# Nanobody substitutions against ribosome-binding factor A

The target was ribosome-binding factor A from a Phycisphaerae bacterium.

Target sequence: MSIRTEKIGSLIRRIVSETLLREVSDPRIDGLVSITKVEVTADLREARVYVSLLGNKNPAPTVLEGLRSATHRFHRELKEQLTMRTVPHVSFHLDESLKKEADVLRKIDEAMGRVPPSEAADDPVADKD

Starting nanobody, numbered sequentially along the chain: QVQLQESGGGLVQAGGSLRLSCAASGTTISIAQVGWYRQAPGKEREFVATITRYRPPSYADSVKGRFTISRDNAKNTVYLQMNSLKPEDTAVYYCAVLPSALTDNVYWGQGTQVTVSS

Predicted starting complex, target first:
Amino acid sequence: MSIRTEKIGSLIRRIVSETLLREVSDPRIDGLVSITKVEVTADLREARVYVSLLGNKNPAPTVLEGLRSATHRFHRELKEQLTMRTVPHVSFHLDESLKKEADVLRKIDEAMGRVPPSEAADDPVADKD
Amino acid sequence: QVQLQESGGGLVQAGGSLRLSCAASGTTISIAQVGWYRQAPGKEREFVATITRYRPPSYADSVKGRFTISRDNAKNTVYLQMNSLKPEDTAVYYCAVLPSALTDNVYWGQGTQVTVSS
Repeated sequence: MSIRTEKIGSLIRRIVSETLLREVSDPRIDGLVSITKVEVTADLREARVYVSLLGNKNPAPTVLEGLRSATHRFHRELKEQLTMRTVPHVSFHLDESLKKEADVLRKIDEAMGRVPPSEAADDPVADKD
Repeated sequence: QVQLQESGGGLVQAGGSLRLSCAASGTTISIAQVGWYRQAPGKEREFVATITRYRPPSYADSVKGRFTISRDNAKNTVYLQMNSLKPEDTAVYYCAVLPSALTDNVYWGQGTQVTVSS
């Protein structure tokens, strides 16, 4: 990824995030939604928007359908805010690197000092469910 | 730094009501994504409700119709009105804030205990 495509990706990430929070009201999009990264192709024709979901009632495919239903609104905002002759087409994808949110939440109690770290356990057999 | 303080928990009889509060500093609730989550003893933390600026609030099926999430932007505070409480609502309740969609860093409060007796 070139420095130019990284800068364009960062701009798209900001615009998409603002548009999502300000203008997209589709009820399929529930819970906490983060735009974790945007990957722009070298020819600047496509932008892959990766999202992270926390605590959504709807399953991830349904949330993604809600995001995709607003693609024309995201594209319009990109067209208005970017100074490019041709703006990239936006597609939405689940960021699988964060699918372990349940494991992270379990460790928050420990990090917040509610329970001391229980690392006295020598066997890691309790690291699963 | 973002800080969240939950309050309003306590002991209540089944059928009763409580209102939880989540006061925030270091972030602006009116433009954030905010949720309530709960964790019962021996269970995973689970989704209860979310509120964002432009989308309708969302609720877990187990609390829909009984709980209402709201916010007071002037006080930078989010509320969870809990009505018709049941013993299975017993848990530590946490508020969580995602200050913008530009980060995946979720900030959590310390929690407030809710105990519903039969």

Every structure and binding outcome here was computed, and nothing was measured.

## Trial 1: S100Y

S100Y, in CDR3, was predicted to weaken binding, and the starting design was kept. Ser100 had only grazed the target's Leu21, and with tyrosine there the complex could not be modelled reliably. The ring may have needed more room than the loop had beside the target helix.

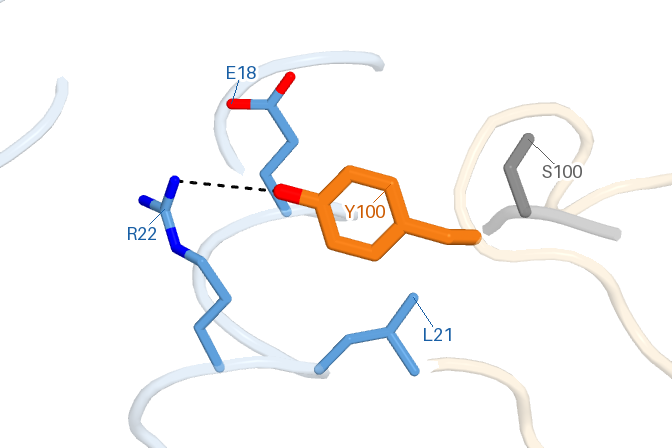
S100Y near target Glu18, Leu21 and Arg22, with the old side chain in gray, the new one in orange and target residues in blue. Throughout, dashed lines are the polar contacts of just the one model drawn; the discussion ignores those that don't recur across predictions.

## Trial 2: T52L

The CDR2 substitution T52L left predicted binding about the same and was not adopted. Thr52 had no consistent partner, while leucine brushed the target's Ile29 and Gly31. The binder shifted, and its Thr50 gained a hydrogen bond to the backbone of target Asp30, but these additions brought no net benefit.

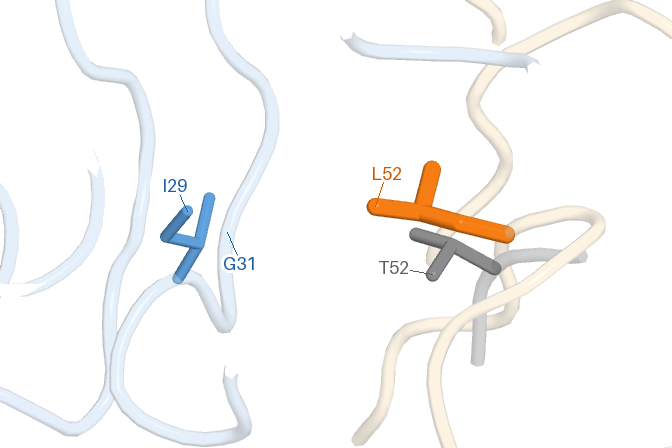
T52L beside target Ile29 and Gly31.

## Trial 3: A101S

A101S, in CDR3, performed on a par with the starting design in silico, so alanine stayed. Ala101 had rested against target Ser17 and Leu21. Serine gave up that packing, added a hydrogen bond from its backbone to target Ser34 and preserved the main-chain pairing with target Ile35. Loss and gain may have roughly cancelled.

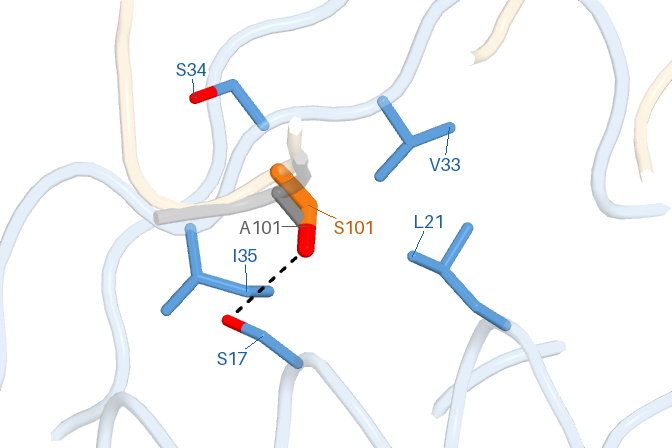
A101S with target Ser17, Leu21, Ser34 and Ile35.

## Trial 4: R55F

R55F, in CDR2, was predicted to weaken binding greatly and was discarded. Arg55 had hydrogen-bonded to the target backbone at Leu20 and Ile29 while lying against Ser25 and Ile29. The variant gave no trustworthy binding geometry. Phenylalanine's side chain cannot donate hydrogen bonds, which probably made it a poor match for exposed backbone carbonyls.

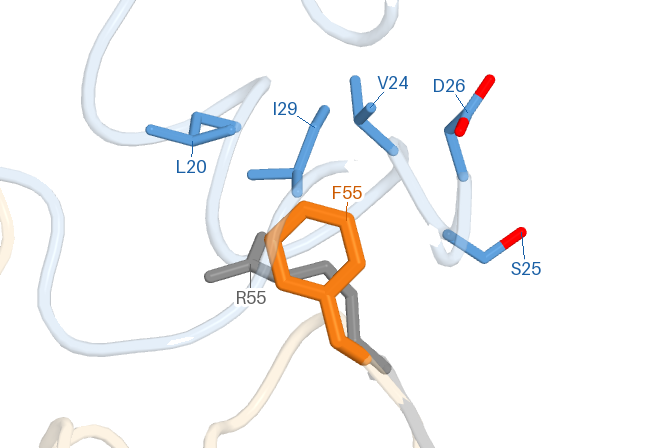
R55F laid onto the earlier design's pose, with target Leu20, Ser25 and Ile29.

## Trial 5: V106W

With V106W in CDR3, the nanobody underperformed in silico, and valine was retained. Val106 had made a hydrophobic contact with target Leu54, whereas the tryptophan variant could not be placed with confidence. An indole is also hydrophobic, so its bulk was the likelier problem.

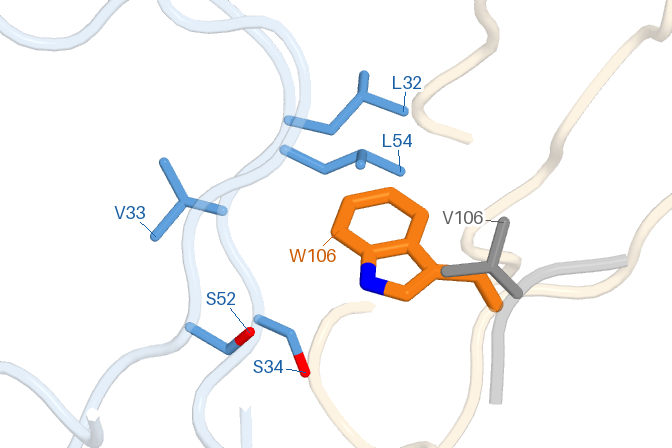
V106W near target Leu32, Ser34 and Leu54.

## Trial 6: S58Y

S58Y, in CDR2, underperformed the starting design by a wide margin in silico and was dropped. Ser58 had formed a hydrogen bond with target Asp30, and no dependable pose emerged after the change. Tyrosine also carries a hydroxyl, but presumably held it too far from the backbone to serve the same carboxylate.

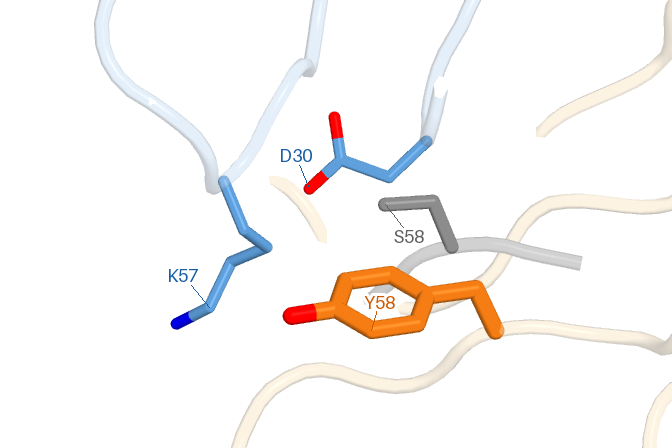
S58Y with target Asp30 and Lys57.

## Trial 7: Y54N

Y54N, in CDR2, was predicted to strengthen binding and gave the best design so far. Tyr54 had simply leaned on target Arg22. Asparagine kept that contact and added a hydrogen bond to the same residue's backbone, and as the pose adjusted, binder Arg53 also settled against Arg22. A short amide seemed better suited than a ring to the end of this target helix, where backbone groups tend to be free.

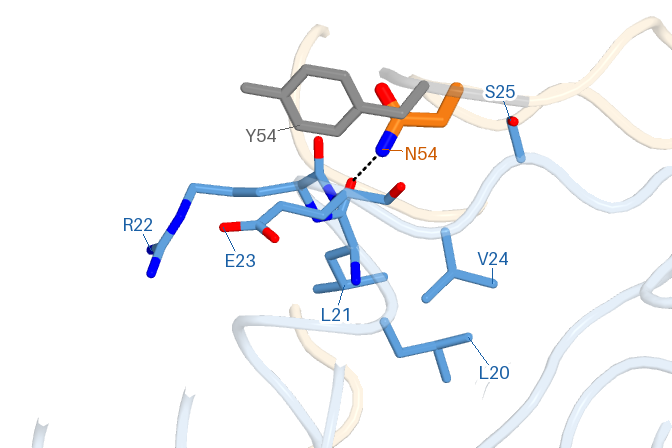
Y54N beside the target stretch from Leu20 to Ser25.

## Trial 8: D104P

Adding D104P in CDR3 outperformed Y54N alone in silico, and both substitutions were carried forward. In the Y54N design, Asp104 had formed a salt bridge with target Arg13, whereas proline only skimmed the target's Ser34 and Leu98. The binder moved, however, bringing its Phe47 against target Asn56, its own Leu98 against target Val33 and its Asn105 against target Glu101. Proline restricts the backbone, and a better-shaped loop may have outweighed the lost charge pair.

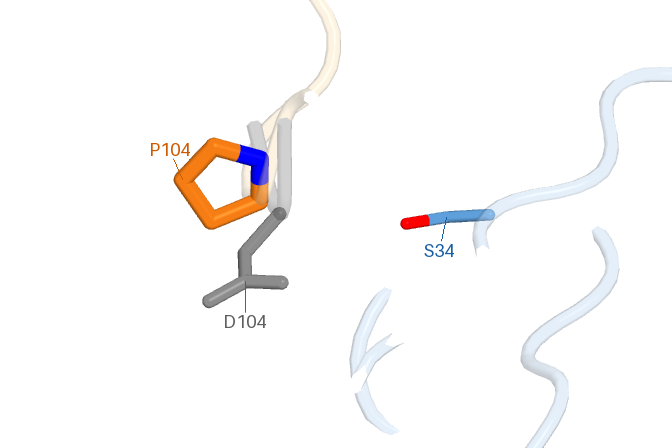
D104P near target Ser34, with the old binder laid onto the new pose.

## Trial 9: R55L

R55L was predicted to weaken binding relative to Y54N/D104P and was rejected. Leucine still met target Ser25, but lost arginine's hydrogen bonds to the target backbone at Val24 and Ile29, along with the packing against Ile29. The recently gained contacts with target Asn56 and Val33 also disappeared. As with phenylalanine, a nonpolar side chain apparently could not replace the guanidinium group.

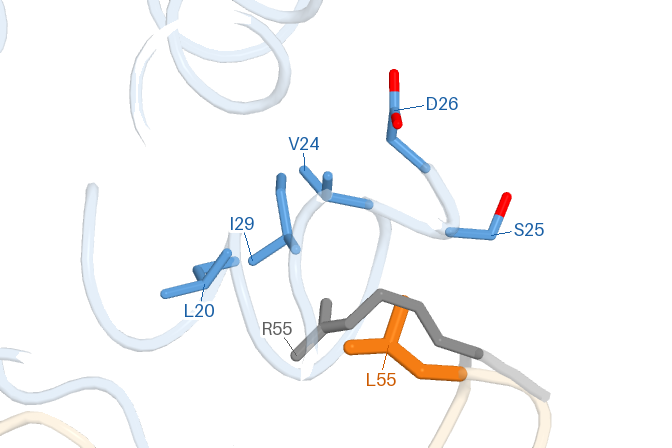
R55L with target Val24, Ser25 and Ile29.

## Trial 10: G35S

The CDR1 substitution G35S underperformed severely in silico, so glycine remained. Gly35 had been in marginal contact with target Leu32, and the serine variant yielded no convincing complex. So faint a contact does not explain the loss, though even a small side chain might have disturbed the nanobody's local packing.

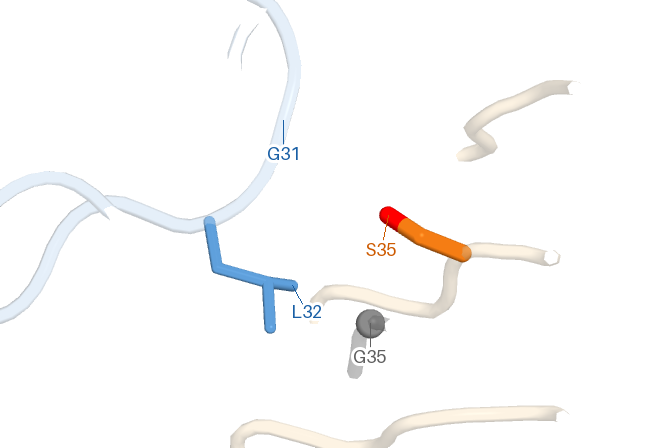
G35S next to target Gly31 and Leu32.

## Trial 11: T103L

T103L, in CDR3, was predicted to weaken binding and was set aside. The backbone of Thr103 had hydrogen-bonded to target Ser34, but leucine made only glancing contact with Ser34 and Arg13. The pose changed, and other binder residues lost their packing with target Asn56, Leu98 and Glu101. The larger, nonpolar side chain may have displaced the loop.

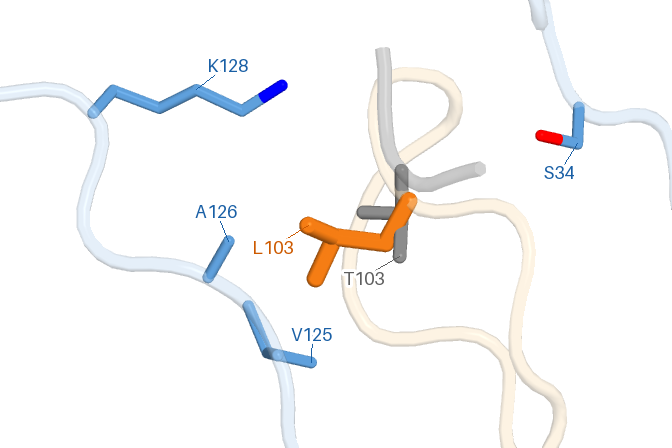
T103L with target Ser34, Val125, Ala126 and Lys128.

## Trial 12: N105K

N105K, also in CDR3, made no appreciable difference to predicted binding and was not carried forward. Asparagine and lysine both lay against target Glu101. No salt bridge appeared, a reminder that opposite charges placed side by side need not pair.

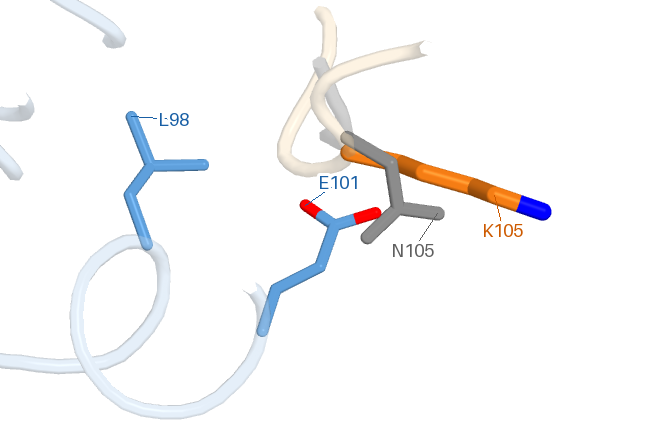
N105K beside target Leu98 and Glu101.

## Trial 13: T103S

T103S outperformed the best design so far in silico and joined Y54N and D104P. Serine preserved threonine's backbone hydrogen bond to target Ser34. In the shifted pose, binder Arg53 reached target Leu21 and binder Trp108 reached target Ala121, while the binder's Gln33 and Ala101 left Leu21 and its Phe47 left target Asn56. This exchange does not clearly explain the gain, but together with T103L it suggested that a small polar residue let the loop sit best.

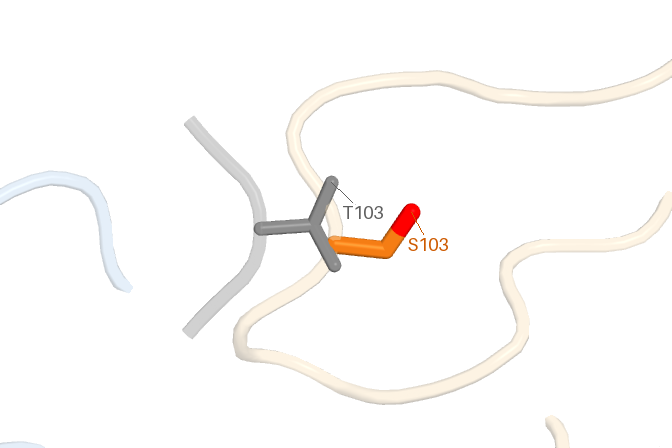
T103S, with no target residue close enough to be drawn.

## Trial 14: L98Q

L98Q, in the binder's CDR3, was predicted to weaken binding sharply and was not kept. The leucine had nestled against Leu32 and Ser34 on a target strand, and with glutamine the binding mode became uncertain. A polar amide was probably costly in a spot suited to hydrophobic packing.

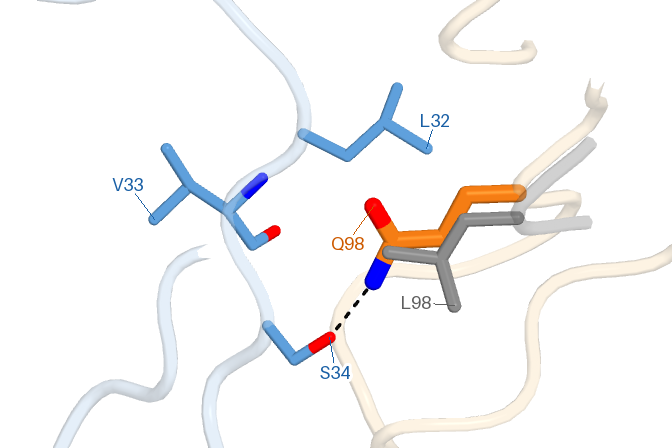
L98Q with target Leu32, Val33 and Ser34.

## Trial 15: L102Y

The CDR3 variant L102Y underperformed in silico, leaving leucine in place. Both residues lay against target Arg13, Arg14 and Ser17 and made a backbone hydrogen bond to Arg13. The differences arose elsewhere as the binder moved. Its Thr50 lost a hydrogen bond to the backbone of target Gly31, and its Arg53 and Trp108 lost packing, although its Gln33, Ala101 and Val106 gained some. Accommodating the ring may have imposed a less favorable overall fit.

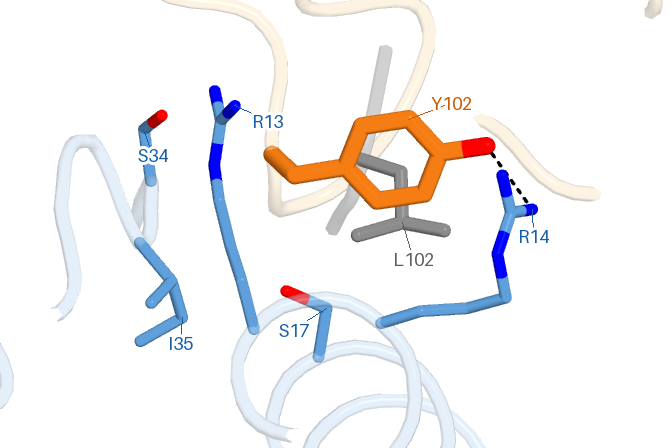
L102Y near target Arg13, Arg14 and Ser17.

## Trial 16: N54Y

N54Y, which restored the original CDR2 residue, was predicted to weaken binding substantially, so asparagine stayed. Asn54 had by now been hydrogen-bonding to the target backbone at Arg22 and Val24, whereas tyrosine only rested on Leu21 and Arg22. The pose shifted, and binder Thr50, Arg53 and Trp108 lost the same interactions as with L102Y. This supported the inference that backbone hydrogen bonding mattered more here than aromatic surface.

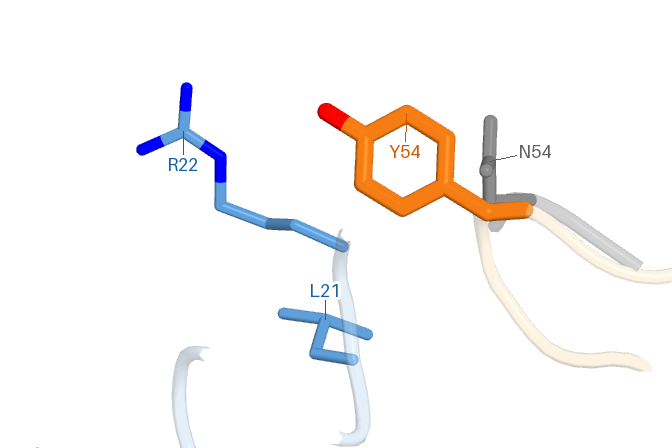
N54Y near target Leu21 and Arg22, with the old binder laid onto the new pose.

## Trial 17: G35R

G35R heavily underperformed the best design so far in silico and was discarded. Glycine had scarcely reached target Leu32, and the arginine variant had no reliable placement, so the contacts again gave little explanation. Since small serine and large arginine both fared badly, this CDR1 position may have had no room for a side chain.

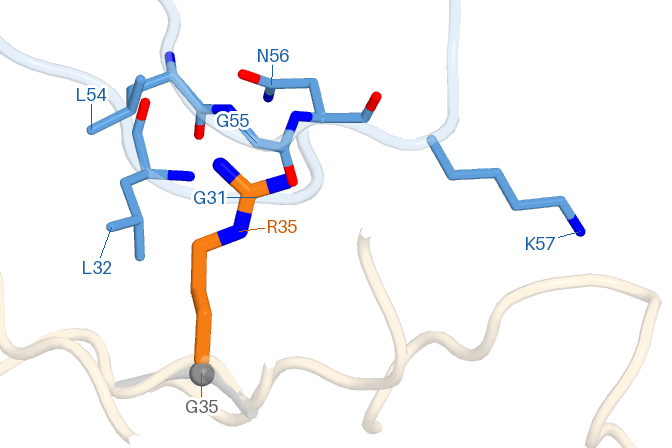
G35R laid onto the earlier design's pose, with target Gly31, Leu32 and Leu54 to Lys57.

## The design with Y54N/T103S/D104P

The best design overall carried Y54N/T103S/D104P. It far outperformed the starting nanobody in silico, although its interface was predicted with only moderate confidence.

Final sequence: QVQLQESGGGLVQAGGSLRLSCAASGTTISIAQVGWYRQAPGKEREFVATITRNRPPSYADSVKGRFTISRDNAKNTVYLQMNSLKPEDTAVYYCAVLPSALSPNVYWGQGTQVTVSS

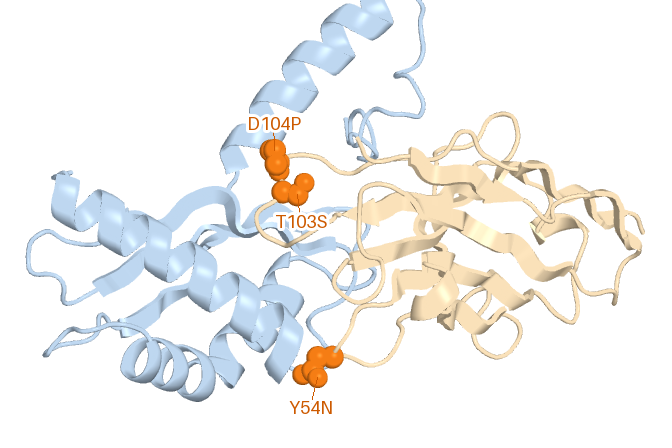
The whole final complex, with the target in pale blue, the binder in pale orange and the Y54N/T103S/D104P side chains as orange spheres.

## What this target wants from a binder

The predictions favored a polar CDR2 facing the target from Leu20 to Gly31. Binder Asn54 and Arg55 supplied hydrogen bonds to the target backbone, and the short hydroxyl side chain of Ser58 paired with target Asp30. Binder Gln33, Tyr37 and Thr50 also bonded to target backbone, and Asp61 formed a salt bridge with target Lys57, but these positions were never varied.

In CDR3, the models favored aliphatic side chains of modest size: binder Leu98 and Val106 on the patch around target Leu32 and Leu54, and binder Leu102 along the helix from target Arg13 to Ser17. Small residues at binder positions 101 and 103 suited the backbone hydrogen bonding to target Ser34 and Ile35, and proline was preferred to aspartate at 104, perhaps for loop shape.

The predictions argued against aromatic replacements at binder positions 54, 55, 58, 100, 102 and 106, leucine at 55 or 103, a polar amide at 98 and replacing Gly35. Extra bulk at 52 and a positive charge at 105 brought no computed gain. Overall, they favored compact substitutions that preserved or extended hydrogen bonding involving the backbone.